User: What surface does this 79-residue minibinder cover on its target, an immunity protein 35 domain-containing protein from Flavobacteriales?

Target: MHTKEQARAKMQRFVDYQNNLIVWNGRGEPDVVIYDHLTEDHPFGWVFYWQVKNIKEDFSNFLAGNGPIIIERDTLNVYKMMTAISTEENIELYKKDKNKLLQLEEDQDGFFDPVNT

Starting binder: PRIRVIKERPEEAEREAERIARERPPLAEAVMEVGGIRYYMLAYPDPETGRVDEVVVVTSSDDERLIRELANSFADLLR

Modelled complex:
């Protein structure tokens, strides 16, 4: 029902929100981007990867815990993957029981976990 | 990918990572530091696909969750 462009637009807003968090947490300059060359197209929707644009050679600016984002084709609902398991394991978990993944909602103030708000 | 953890004292971890890399050259290497602890990362490809299918982590850390998070994030970077 939805297009990749609609999903990417939502993903871009997620990344913009993450960049705002980085700035106020004092972690450096906001430079988190979507890695478009890694974007996956699945029957259920899209998997987006995101990371600092220019990773330093000493990895001092490398993000950890930045799980890939699933955006559903039919709803544009947003699920964040767990980084303690692989992307492939996250996709199988999503297909089997997506309630185990963190679902995020978007409002005018950003993205939030509606279960723990 | 599969994550293999090799626990070493801080003063030996670099030497062990270098020995492993010499014996079995990785696709990519990284050294990450979190909370004053170093994590030496070695990524190895699936010979059929070229995608990372194993990450070896040499570290003194006992933080298994953080080790997995770092290794999976490193592997995703190399997809």

Model: It covers a surface made largely of loops, including the target's hydrophobic Tyr35, Ile55, Phe59 and Phe62, a stretch around Thr83 and Ala84, and Tyr49 near the acidic Glu40 and Glu88. The binder meets it with its second helix, second strand and C-terminal residue. All structures and outcomes here come from computation and have not been checked by experiment.

User: What does changing the binder's serine 73 to alanine do?

Model: The mutant is predicted to bind worse. Ser73, on the second helix, rests against the target's Phe62, and without its hydroxyl the binder cannot be placed reliably. That contact alone does not explain the loss.

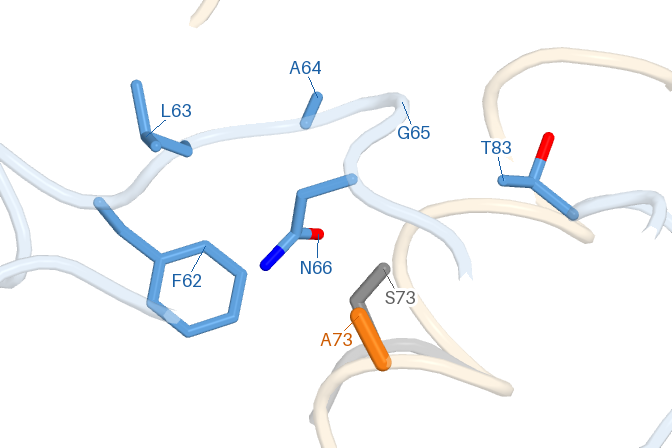
Serine 73 to alanine, with the old side chain gray, the new one orange, and target residues including Phe62 and Asn66 blue. Throughout, dashed lines are the polar contacts of just the one model drawn; the text goes by what most predictions agree on, which may be fewer bonds.

User: And arginine 79 to tyrosine?

Model: That is predicted to be strongly deleterious. The binder's terminal Arg79 forms salt bridges with the target's Glu40 and Glu88, and lies against and hydrogen-bonds to Tyr49. The mutant has no dependable binding position, plausibly because tyrosine lacks the positive charge.

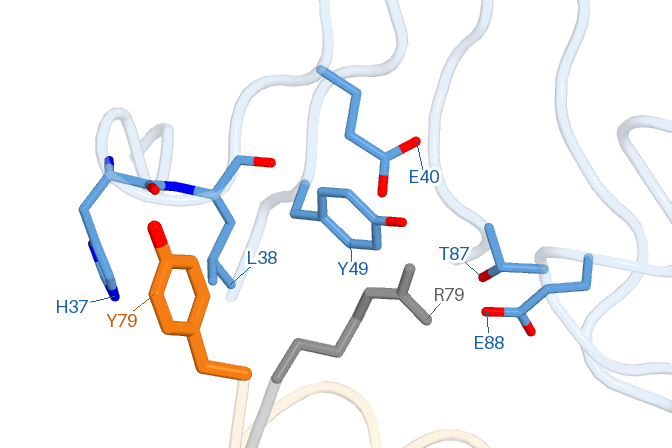
Arginine 79 to tyrosine, overlaid on the earlier pose, near target Glu40, Tyr49 and Glu88.

User: What about glutamate 69 to glutamine with aspartate 76 to asparagine?

Model: This mutant is predicted to bind much more tightly and becomes the current lead. Both helix positions keep their target partners: Thr83 and Ala84 for residue 69, Tyr49 and a hydrogen bond to Thr87 for residue 76. The binder's Leu70 and Ser73 also gain contact with the target's Ala64. Shedding negative charge may help near an acidic surface, but neither mutation can be credited alone.

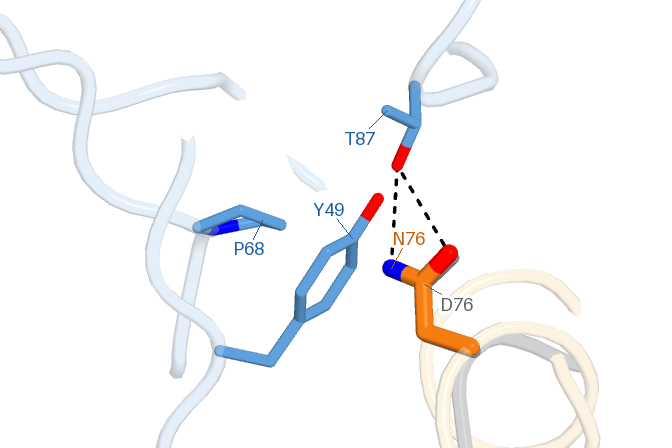
Aspartate 76 to asparagine, with target Tyr49, Pro68 and Thr87.

User: How does leucine 77 to phenylalanine compare with that lead?

Model: It is computed to be unfavorable. Leu77, on the helix, touches the target's Tyr35 and Ile55. The ring gives up Ile55 and reaches Leu38, Tyr49, Trp50, Gln51 and Phe62, while the binder's Leu70, Asn72 and Ser73 lose contacts. The extra bulk may displace the helix.

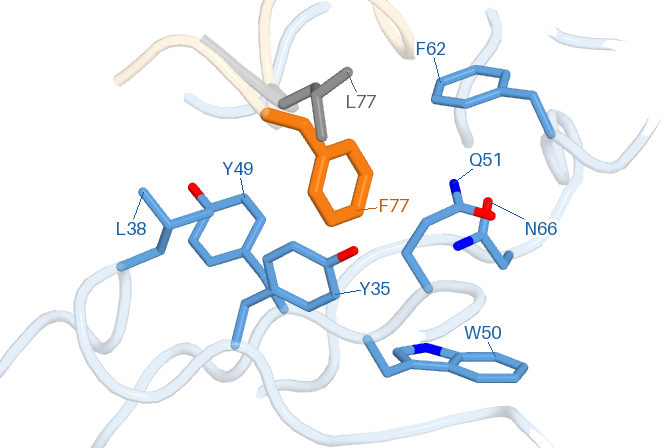
Leucine 77 to phenylalanine, among target Tyr35, Tyr49 and Phe62.

User: Arginine 68 to serine together with glutamine 69 to asparagine?

Model: The pair is predicted to bind more weakly. Ser68 loses arginine's hydrogen bond to the target's Ala84 backbone, although Asn69 bonds there and to Thr83. The binder's Leu70 and Ser73 also lose contacts with the target's Ala64, which may outweigh the new bonds.

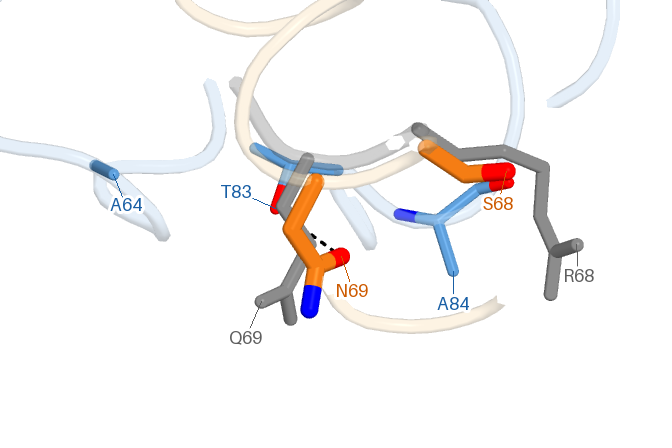
Arginine 68 to serine and glutamine 69 to asparagine, beside target Ala64, Thr83 and Ala84.

User: What happens with methionine 32 to lysine?

Model: It is predicted to be beneficial and joins the current lead. Met32, on the second strand, leans on the target's Phe59 and Phe62. Lysine still touches Phe62 and adds hydrogen bonds to the Ser60 and Phe62 backbone. This loop seems to suit a long side chain ending in a hydrogen-bond donor.

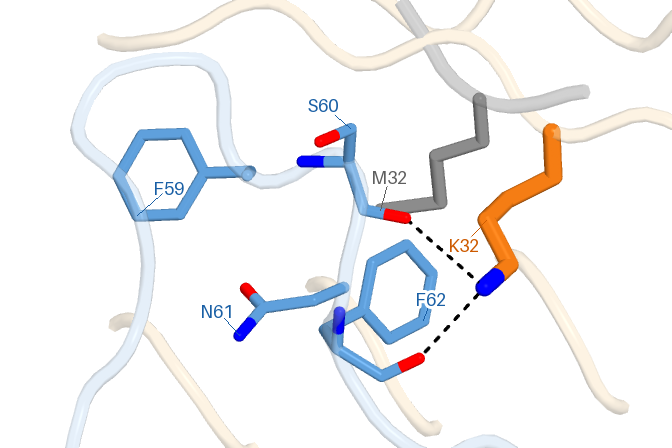
Methionine 32 to lysine, with target Phe59, Ser60 and Phe62.

User: And lysine 32 to arginine?

Model: The exchange is predicted to be neutral, so lysine stays. Arginine keeps the bond to the target's Phe62 backbone and touches Ser60 without bonding to it. Another long donor can apparently do much the same job.

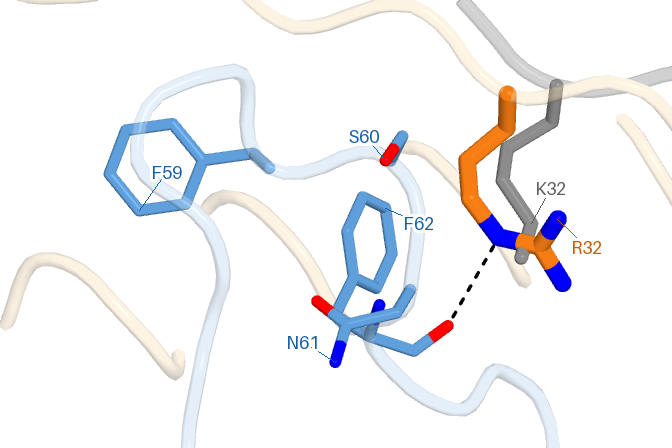
Lysine 32 to arginine, beside target Ser60 and Phe62.

User: What does asparagine 76 to leucine do?

Model: It is computed to be highly unfavorable. Leucine retains contact with the target's Tyr49 and reaches Pro68, but cannot hydrogen-bond to Thr87. Aspartate and asparagine both make that bond, suggesting that a polar group matters here.

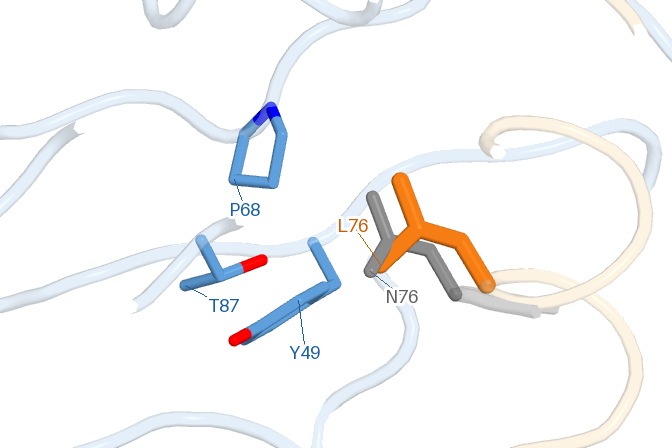
Asparagine 76 to leucine, with target Tyr49, Pro68 and Thr87.

User: How about arginine 79 to isoleucine?

Model: This mutant is predicted to bind far worse. Isoleucine touches the target's Leu38 and Tyr49 but forfeits the salt bridges to Glu40 and Glu88 and the hydrogen bond to Tyr49. Hydrophobic contact appears to be a poor substitute for charge pairing here.

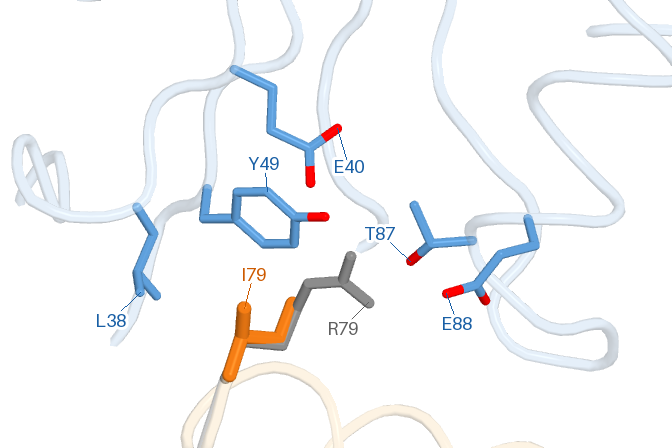
Arginine 79 to isoleucine, near target Leu38, Glu40, Tyr49 and Glu88.

User: Arginine 65 to methionine plus leucine 78 to threonine?

Model: Together they are predicted to be strongly deleterious. Met65 touches the target's Ala84 as arginine does, whereas Thr78, at the helix's end, loses leucine's contact with the target's Phe59. That lost packing is a plausible cause, though the mutations are not separated.

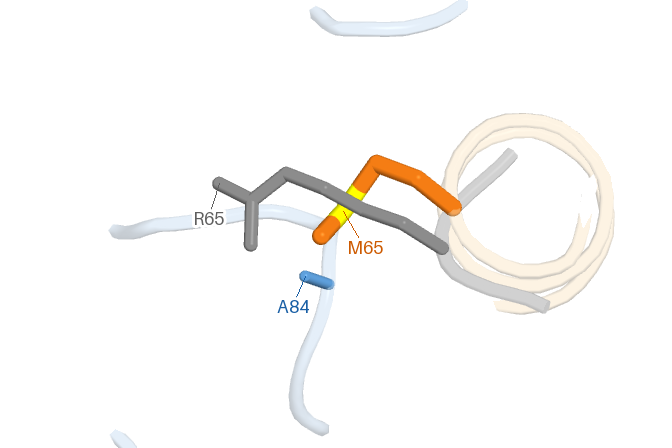
Arginine 65 to methionine, beside target Ala84.

User: What about leucine 77 to proline?

Model: The mutant is predicted to bind much more weakly. In the current lead, Leu77 nestles among the target's Tyr35, Ile55, Phe59 and Phe62; with proline, no trustworthy arrangement emerges. Proline probably both removes that packing and distorts the helix, since it lacks a backbone amide hydrogen.

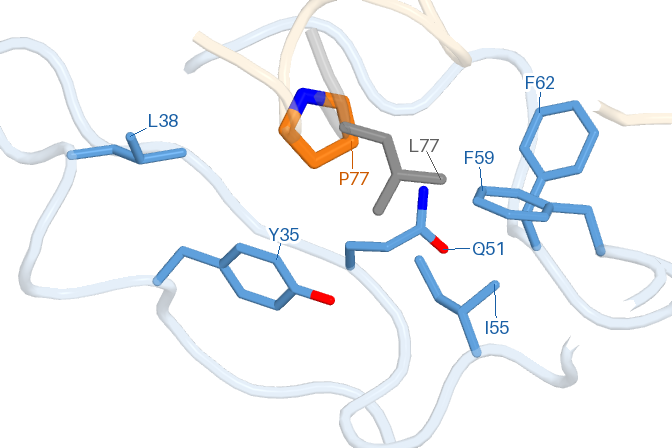
Leucine 77 to proline, among target Tyr35, Ile55, Phe59 and Phe62.

User: And arginine 68 to tryptophan with serine 73 to histidine?

Model: That combination is computed to be very unfavorable. Arg68 bonds to the target's Ala84 backbone, while Ser73 fits against the target's Phe62 and Ala64 and bonds to the Gly65 backbone. The mutant's placement is uncertain, so crowding by either larger side chain is only a guess.

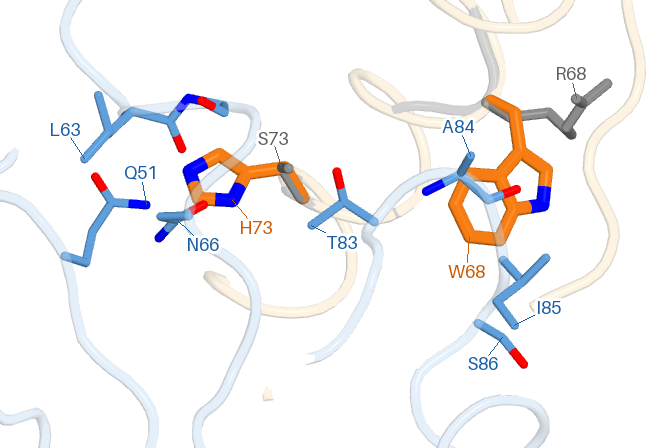
Arginine 68 to tryptophan and serine 73 to histidine, overlaid on the earlier pose, near target Ala64, Asn66 and Ala84.

User: What does phenylalanine 74 to tyrosine do?

Model: This mutant is predicted to bind better and becomes the current lead. Either ring extends from the helix to the target's Phe59 and Phe62. The binder's Ala30 and Lys32 now engage Phe59, while its Lys32 and Met41 lose packing against Phe62. The hydroxyl has no evident target partner, so the benefit may be indirect.

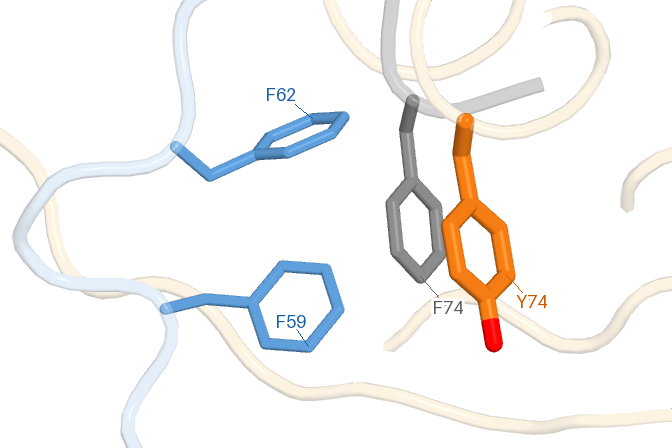
Phenylalanine 74 to tyrosine, with target Phe59 and Phe62.

User: How does arginine 79 to tyrosine fare in this background?

Model: Again it is predicted to be strongly deleterious. Tyr79 makes no lasting contact with the target, giving up arginine's links to Glu40, Glu88 and Tyr49. As with isoleucine, the missing charge is the likely reason.

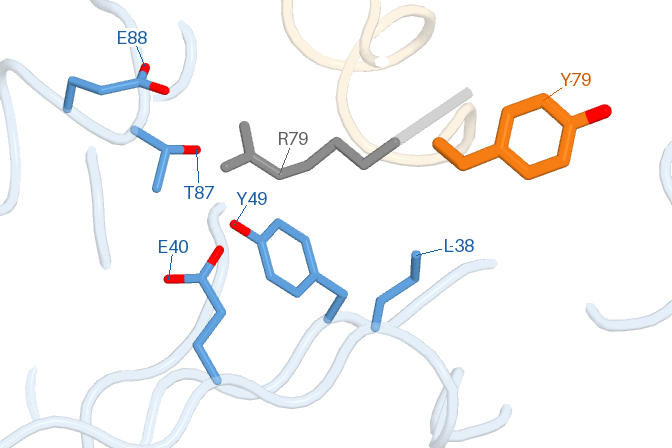
Arginine 79 to tyrosine, near target Glu40, Tyr49 and Glu88.

User: And arginine 65 to tyrosine?

Model: It is predicted to be neutral and is not kept. Arg65 only grazes the target's Thr83 and Ala84, and tyrosine settles against Ala84. This helix position seems peripheral.

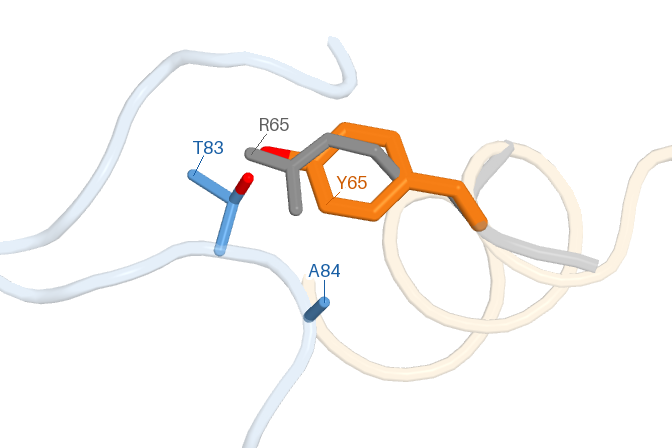
Arginine 65 to tyrosine, beside target Thr83 and Ala84.

User: What about serine 73 to leucine?

Model: The mutant is predicted to bind far more weakly. In the current lead, Ser73 hydrogen-bonds to the target's Gln51, Asn66 and Leu63 backbone. Leucine offers only packing, and the binder's Gln69 and Leu70 lose touch with the target's Ala64. Taken with alanine, this suggests that the site needs a hydroxyl as well as small size.

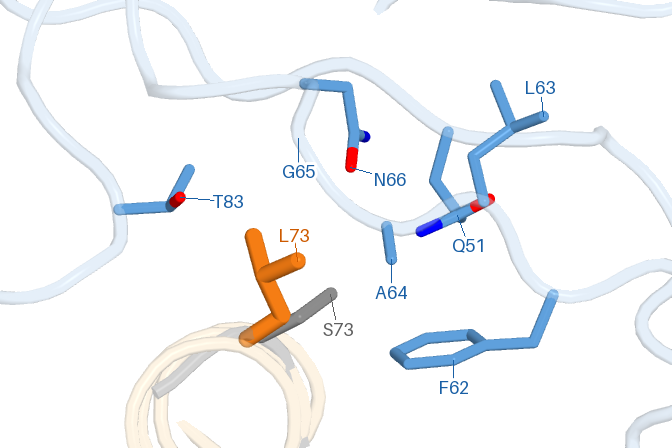
Serine 73 to leucine, among target Gln51, Leu63, Ala64 and Asn66.

User: Lysine 32 to arginine combined with tyrosine 74 to valine?

Model: This is computed to be highly unfavorable. Both positions keep the target's Phe62 but lose Phe59, and the binder's Ser73 loses hydrogen bonds. Since arginine alone is neutral in an earlier lead, removing the aromatic ring is the likelier cause.

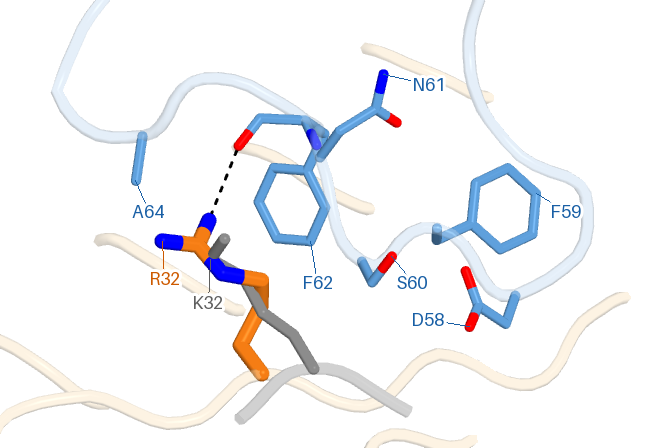
Lysine 32 to arginine, with target Phe59, Ser60 and Phe62.

User: And proline 1 to phenylalanine with lysine 32 to leucine?

Model: The pair is predicted to bind much worse. At the binder's N-terminus, Phe1 rests on the target's Ser86, which proline merely brushes. Leu32 touches the target's Phe59 and Phe62 but cannot make lysine's hydrogen bonds to that loop's backbone. Their loss would fit lysine's advantage over methionine, though Phe1 may contribute.

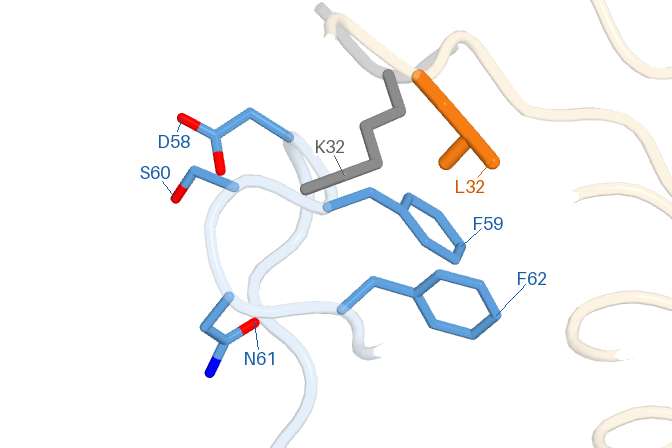
Lysine 32 to leucine, beside target Phe59, Ser60 and Phe62.

User: Which design is best overall?

Model: It carries methionine 32 to lysine, glutamate 69 to glutamine, phenylalanine 74 to tyrosine and aspartate 76 to asparagine. It is predicted to bind far better than the starting binder, with a confidently modelled interface.

Its sequence is: PRIRVIKERPEEAEREAERIARERPPLAEAVKEVGGIRYYMLAYPDPETGRVDEVVVVTSSDDERLIRQLANSYANLLR

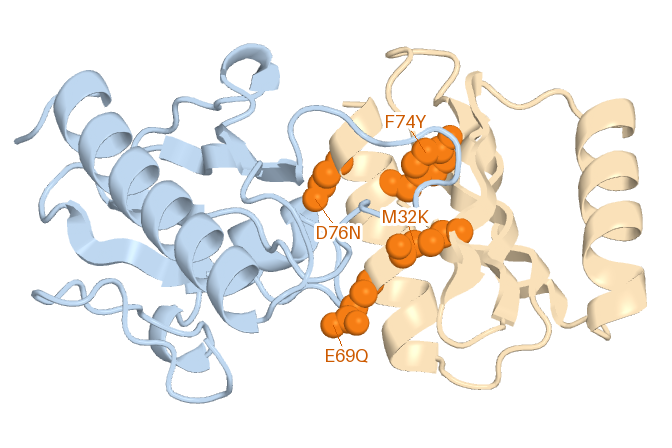
The whole final complex, with the target pale blue, the binder pale orange and the side chains that differ from the start as orange spheres.

User: What does this target want from a binder?

Model: The predictions favor a helix that mixes hydrophobic packing with well-placed polar groups. On the binder, that means an aromatic ring at 74, preferably tyrosine, and leucine at 77, both against the target's Phe59 and Phe62. They favor serine at 73 for the target's Gln51 and Asn66, asparagine at 76 for its Thr87, and arginine at 79 for its Glu40 and Glu88. Binder Gln69 and Asn76 are preferred as a pair over their acidic counterparts, and strand position 32 suits lysine or arginine, which can bond to the target's loop backbone. Binder Asn72 also bonds to the target's backbone, but is never varied.

The predictions argue against removing the charge at 79, putting hydrophobic side chains at 32, 73 or 76, or placing phenylalanine or proline at 77. Paired mutations also suggest caution about shrinking 68, 74 or 78. Touching more of the target is no gain in itself, especially when neighboring hydrogen bonds are lost.